Side-chain changes in a minibinder against a Leptospirillum DUF465 protein

Target, a DUF465 domain-containing protein from Leptospirillum (possibly one domain of it): MDEIAKKRHEIEAMKSRHDALDTRLAELSRRGILTEEENREMTRIKWEKRDLKEKIVQGESRLEHSSGSA

Starting binder: SAVERFLDALRKALPGEDRAVLERIAARIREAVRREGSLREQFEAILATIASDPEVGDLVFDAFDDMVDGKAFTPEEQIILYEATRRVYLGR

Modelled complex:
């Protein structure tokens, strides 16, 4: 069973999505003055990034505990 | 204490110009947070106090990820902080 490898893959996918959301935030920020819709989109993206980051932190913590991390 | 660790981490994540704004709210944070409460209750009270001031709330909202990524908090504390900010800002 590659349970640890599957969890690491899931974490990397979340990191990749987090990075993609960072790119989208940078695109929106470069526009200067934003519409209310764009401001709402930036807020939604920031919350999705936080949700992903929380899951990443949870996953990495569990992997370190399970694998006998030093 | 949790409050002082939060404030220290936030100061490091904020530009020097914004620190005067933070110090203004710090007294309110210390008054609002009961040390007898659970860690979750303490972090929620901190974030609720911050969110009640739109200027501070916007600055912290932008600096939050840098603050939490610092080494001031354990993984368990980081999770509590993410949950608390979601509850305070989103009502969830």

All structures and binding effects here were computed, not measured, and the predictions could be mistaken.

1. When G16→S and T85→A were applied to the starting binder, predicted binding stayed flat. Position 16, in a loop, had no lasting contact with the target as either residue. T85, in helix 5, lay against target W47, and the smaller alanine still reached it, which suggested that the threonine hydroxyl added little there. The starting design remained the parent.

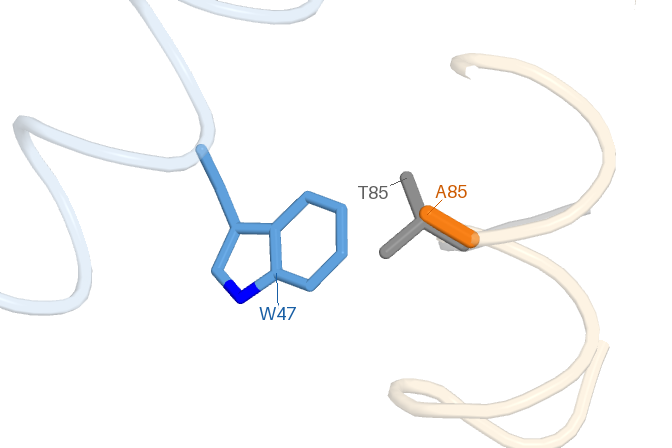
T85→A beside target W47, with the old side chain in gray, the new one in orange and the target in blue. Here and below, any dashes link polar atoms that lie close in one sampled model; the text follows the consensus of the predictions, so the two can differ.

2. For the F61→E variant, predicted affinity held steady. F61, in helix 4, had rested against target K46, W47 and R50, with a backbone hydrogen bond to R50. Glutamate replaced these contacts with salt bridges to K46 and R50. Charge pairing apparently made up for the lost packing, but the change was not kept.

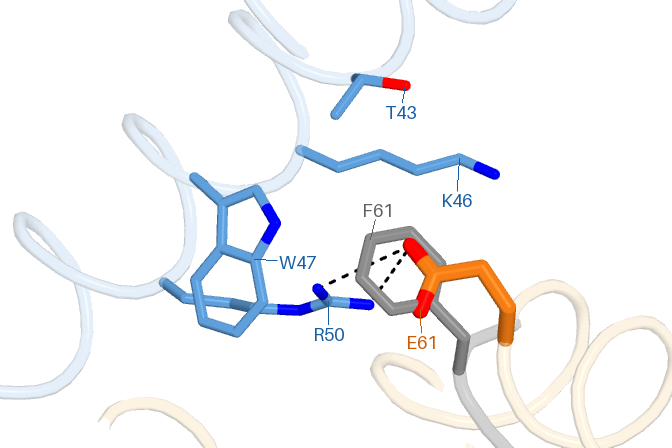
F61→E with target T43, K46, W47 and R50.

3. As a result of D62→I and Y82→F, predicted affinity decreased. D62, in helix 4, had formed a salt bridge with target K46, while Y82, in helix 5, had lain across target R50, K53 and E54. The variant could not be placed reliably on the target, so its contacts were unknown. Isoleucine cannot pair with a lysine's charge, a plausible cost, but the loss of the tyrosine hydroxyl was not tested separately.

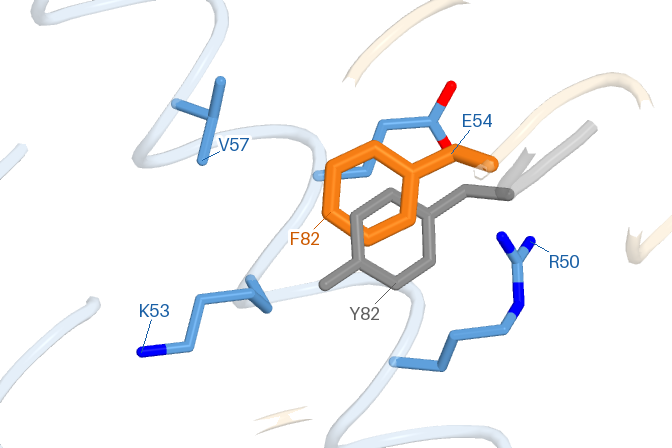
Y82→F with target R50, K53, E54 and V57.

4. The F64→D, D65→W mutant honestly looked like a step backward in the predictions. Both helix 4 residues had leaned on target R50, and D65 had also formed a salt bridge with it. No dependable binding mode emerged. Although the pair still offered an acid and an aromatic ring, their order was reversed, so the placement of these groups around the arginine may have mattered.

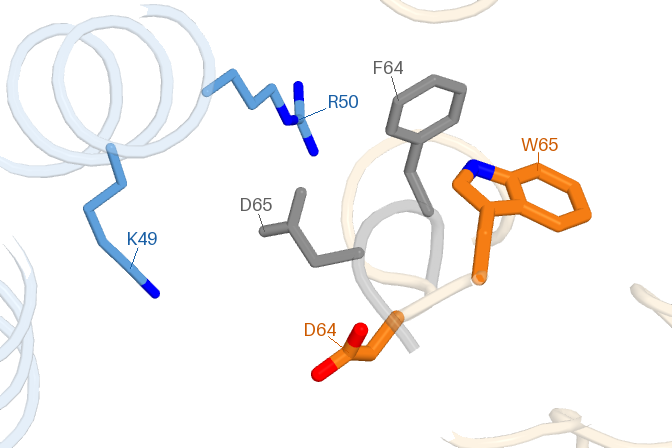
F64→D and D65→W near target K49 and R50, with the variant laid onto the parent's pose.

5. With E83→Q and T85→V on the binder, predicted affinity increased greatly relative to the parent. E83, in helix 5, had put a negative charge close to target E54. Glutamine, similar in size but neutral, hydrogen-bonded to E54 instead. V85 sat against target W47 as threonine had, with a methyl in place of the hydroxyl, while binder I79 lost contact with E54. Relief of charge repulsion was a likely contributor, and a less polar neighbor for the tryptophan may have helped, but neither change was isolated. This variant became the parent.

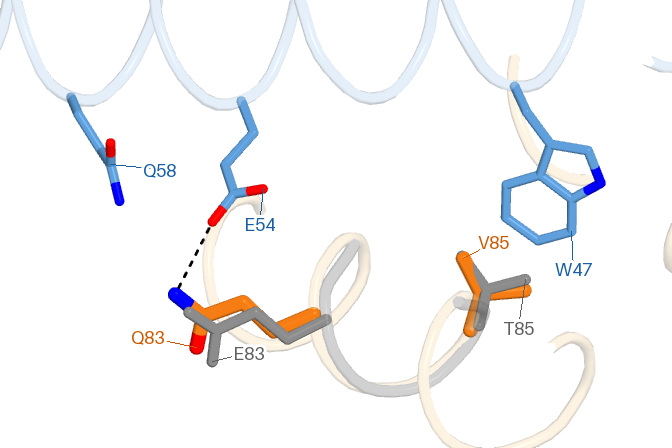
E83→Q and T85→V with target W47, E54 and Q58.

6. When G37→P was applied, predicted binding went down sharply. Neither residue at this loop position made lasting contact with the target, yet the binder shifted. Its D62 and D69 lost their salt bridges to target K46 and K53, and D65 stopped packing against target R50. New contacts, from binder F64 to W47, Q78 to E54 and R86 to D51, evidently did not compensate. Proline cannot adopt many of glycine's backbone angles, so a distorted loop may have disturbed the interface from a distance.

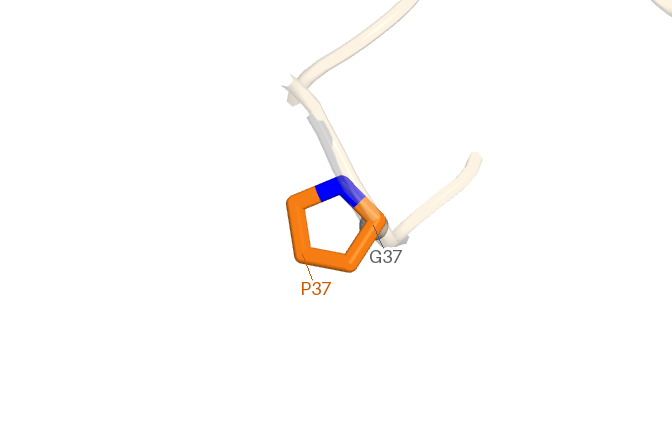
G37→P, with the old binder laid onto the new pose and no target residue close enough to draw.

7. For the F64→Y variant, predicted affinity declined steeply. Tyrosine lay against target R50 just as phenylalanine had. The differences appeared at binder Y82, which left target K53, settled against W47 and D51, and hydrogen-bonded to D51. The added hydroxyl may have pushed neighboring side chains into a poorer arrangement, though the contacts did not account for so large a drop.

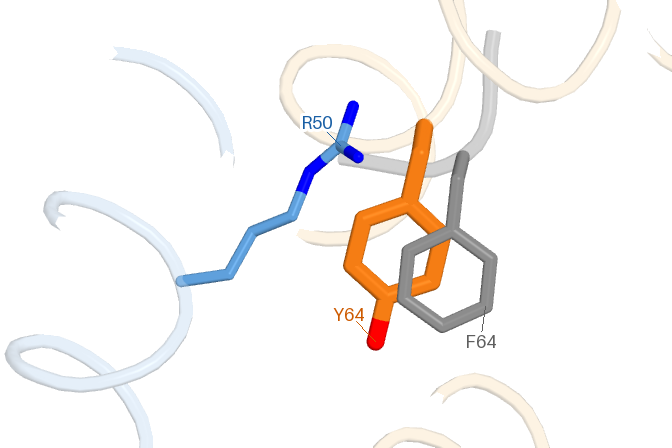
F64→Y with target R50.

8. As a result of Q83→M and L90→I, predicted affinity decreased markedly. Methionine only grazed target E54, where glutamine had made a hydrogen bond. At position 90, in helix 5, isoleucine still met target W47 as leucine had. The missing hydrogen bond was the more visible cost, since methionine has no donor to offer a carboxylate, but a poorer fit of the β-branched isoleucine could not be excluded.

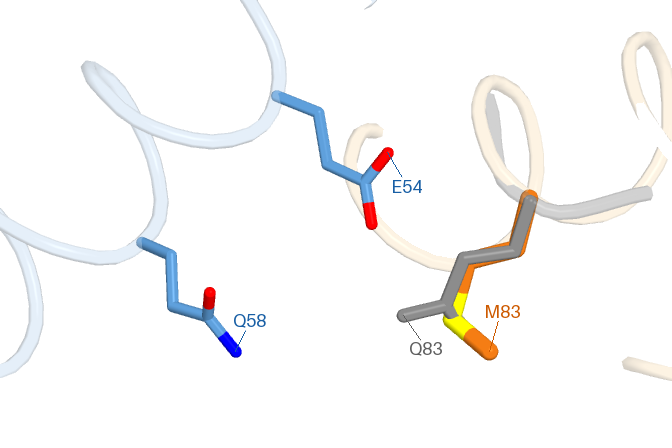
Q83→M with target E54 and Q58.

9. The F61→L mutant looked like an improvement in predicted binding. Leucine kept the parent's packing against target W47 and R50, along with the backbone hydrogen bond to R50, while binder F64 came away from R50. No new contact explained the gain. Together with the glutamate result, it suggested that position 61 did not need an aromatic ring. L61 was carried forward in the new parent.

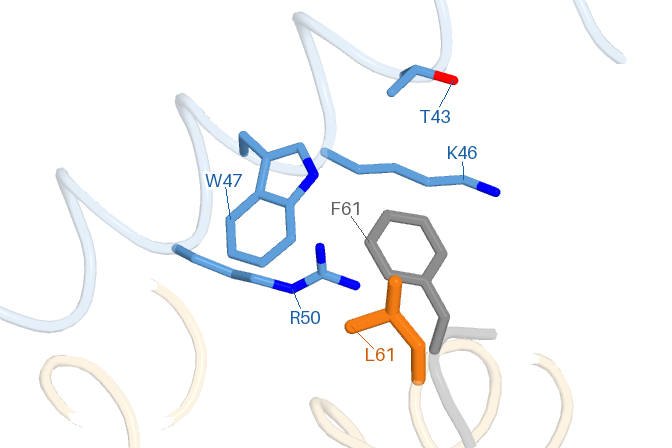
F61→L with target T43, K46, W47 and R50.

10. With I80→L and L90→R on the binder, predicted affinity roughly matched the parent's. Position 80, in helix 5, had no sustained target contact before or after. R90 lay against target W47 as leucine had, perhaps because arginine's long aliphatic stem and flat guanidinium can both rest on an indole ring. Neither change was kept.

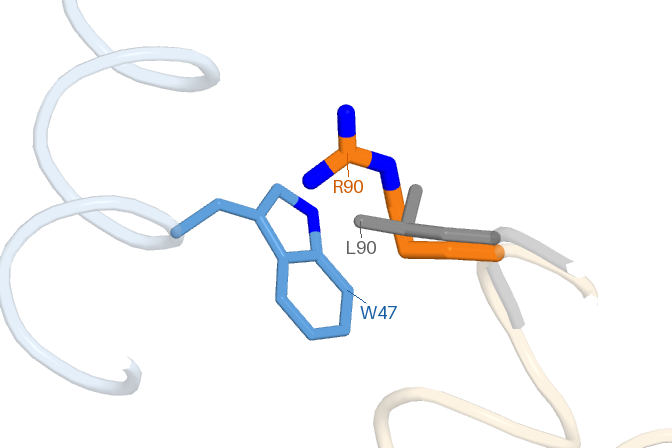
L90→R with target W47.

11. When R86→Q was applied, predicted binding went down. R86, in helix 5, had formed salt bridges with target D51 and E54. Glutamine stayed in contact, lying against W47 and D51 and hydrogen-bonding to E54, but brought no charge. This single change suggested that the acidic patch was better served by a cation than by a neutral hydrogen-bond donor.

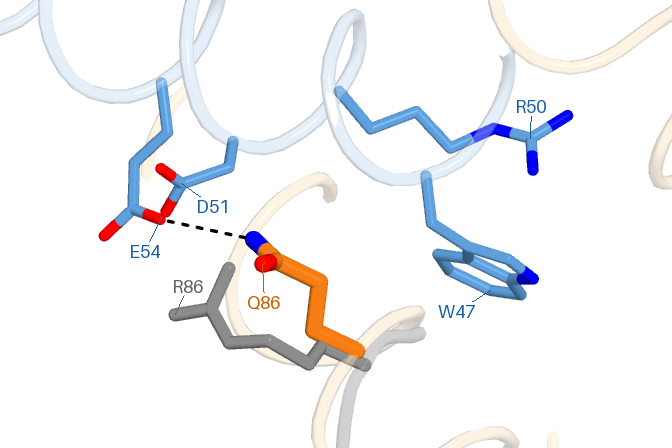
R86→Q with target W47, R50, D51 and E54.

12. For the variant combining L61→V, D65→E, P75→H and Q83→N, predicted affinity declined heavily. In the parent, L61 had rested on target W47 and R50, D65 had paired with R50, the loop residue P75 had brushed target V57, and Q83 had hydrogen-bonded to target E54. The variant's placement was too uncertain to give contacts. The changes at 61, 65 and 83 preserved chemical character but altered reach, which may have mattered, although none could be singled out.

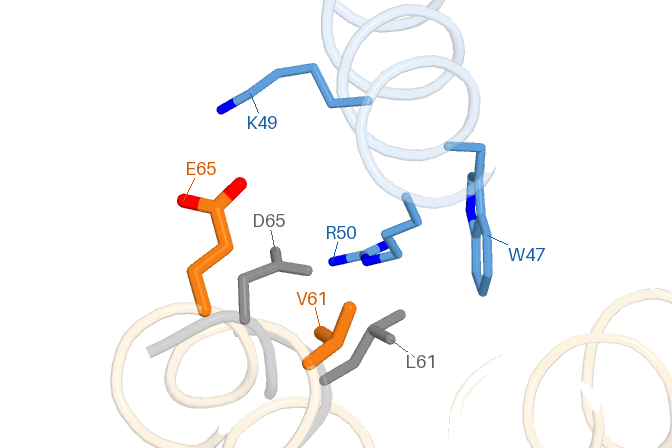
L61→V and D65→E near target W47, K49 and R50, with the variant laid onto the parent's pose.

13. As a result of L59→P, L61→N, Y82→L and V88→A, predicted affinity increased. N61 gave up leucine's packing on target W47 and R50, but kept the backbone hydrogen bond to R50 and hydrogen-bonded to it through the side chain as well. L82 covered target R50, K53 and E54 as tyrosine had, presumably along their aliphatic stems. Positions 59, in helix 4, and 88, in helix 5, made no lasting target contact. Elsewhere, binder F64 returned to R50 and R86 came against W47. The smaller side chains may have let the helices seat better, but the gain belonged to the whole set, which was carried forward as the parent.

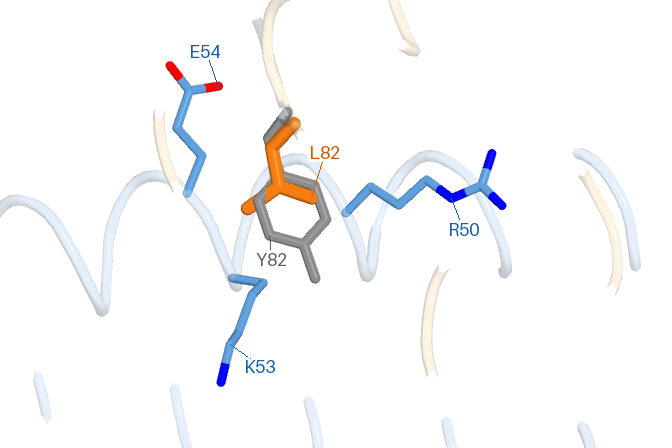
Y82→L with target R50, K53 and E54.

14. The N61→D, I79→K mutant honestly looked like a big step backward in the predictions, and no reliable complex was obtained. N61 had hydrogen-bonded to target R50, and I79, in helix 5, had nestled against target V57 and Q58. Glutamate had been tolerated at 61 in the starting design, so negative charge alone was an unconvincing explanation. A charged lysine beside the nonpolar V57 was a plausible cost, though untested by itself.

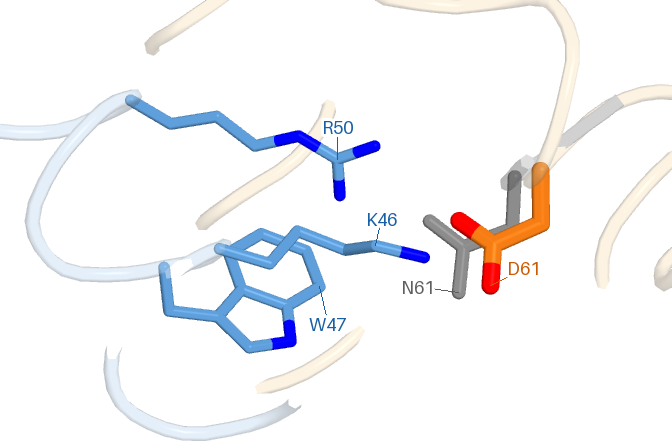
N61→D near target K46, W47 and R50, with the variant laid onto the parent's pose.

15. With D69→E, V85→K, R86→H and L90→F on the binder, predicted affinity fell far below the parent's. D69, in helix 4, had formed a salt bridge with target K53. V85, R86 and L90 had all bordered target W47, with R86 also pairing with D51 and E54. No trustworthy pose showed what replaced these contacts. Histidine is short and mostly neutral, so the result agreed with a need for charge at 86, but crowding around W47 or the longer acid at 69 could also have contributed.

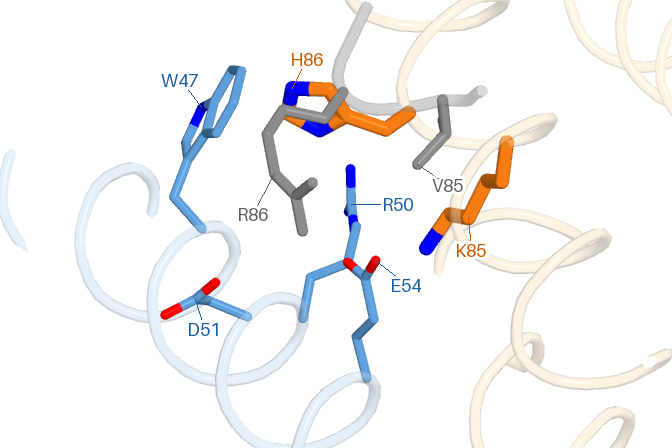
V85→K and R86→H with target W47, R50, D51 and E54.

16. When I79→W was applied, predicted binding went down. Isoleucine had contacted target V57 and Q58, whereas tryptophan lay against E54 and Q58 and missed V57. Binder Q83 also stopped packing against E54. The bulky ring seemed to trade a well-matched nonpolar contact for a position that crowded the glutamine.

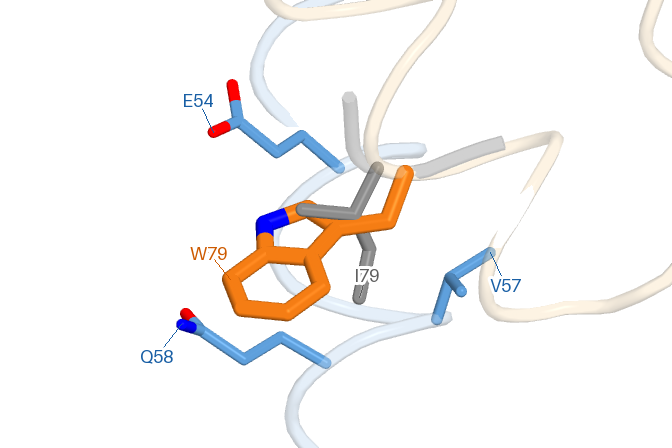
I79→W with target E54, V57 and Q58.

17. For the V56→A variant, predicted affinity held steady. This binder loop position made no lasting target contact with either side chain, so trimming it apparently mattered little. The parent was retained.

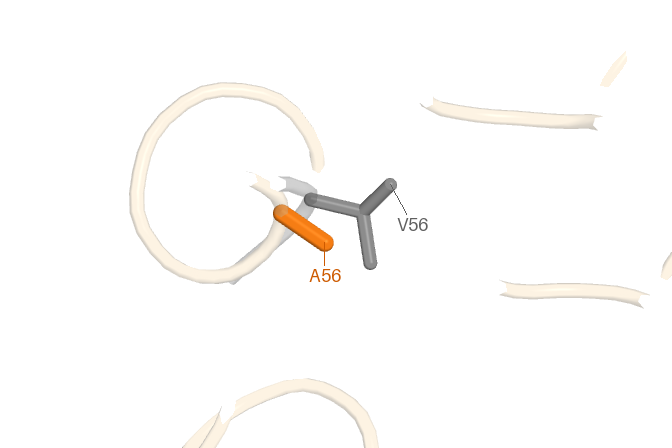
V56→A, with no target residue close enough to draw.

The best design overall was variant 13, which differed from the start by L59→P, F61→N, Y82→L, E83→Q, T85→V and V88→A. It was predicted to bind far better than the starting binder, and its interface was modelled with confidence.

Final binder: SAVERFLDALRKALPGEDRAVLERIAARIREAVRREGSLREQFEAILATIASDPEVGDPVNDAFDDMVDGKAFTPEEQIILLQAVRRAYLGR

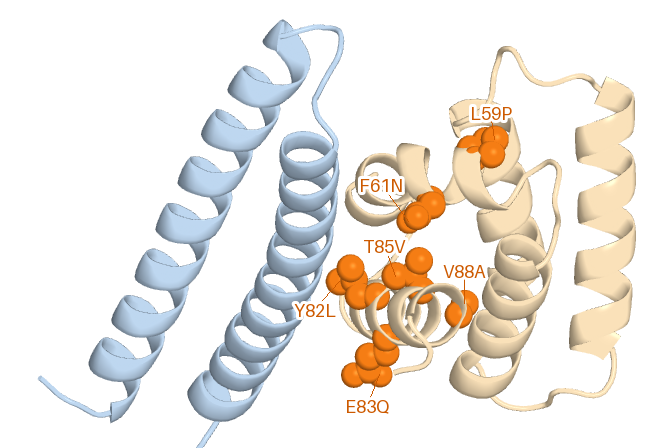
The whole final complex, with the target in pale blue, the binder in pale orange and the side chains that differ from the start as orange spheres.

The predictions favored a binder that matched both the basic and the acidic parts of the target's helical face. From helix 4, aspartates at 62, 65 and 69 paired with target K46, R50 and K53, respectively. R50 was also held by phenylalanine at 64 and by position 61, where leucine outperformed phenylalanine and asparagine featured in the best design. From helix 5, the favored partners for the target's acids were arginine at 86, reaching D51 and E54, and a neutral hydrogen-bond donor, glutamine, at 83 beside E54.

For packing, the predictions favored a compact aliphatic residue at 79 against target V57 and Q58, and leucine sufficed at 82 across R50, K53 and E54. Target W47 was surrounded by binder V85, R86, Y89 and L90, with alanine tolerated at 85 and arginine at 90; Y89 was never varied. The single changes to avoid, by these predictions, were removing the charge at 86, adding a hydroxyl at 64, placing tryptophan at 79 and putting proline in place of the loop glycine at 37. Combined changes also argued, less directly, against an acid or a nonpolar residue at 83, lysine at 79, and replacing the helix 4 aspartates.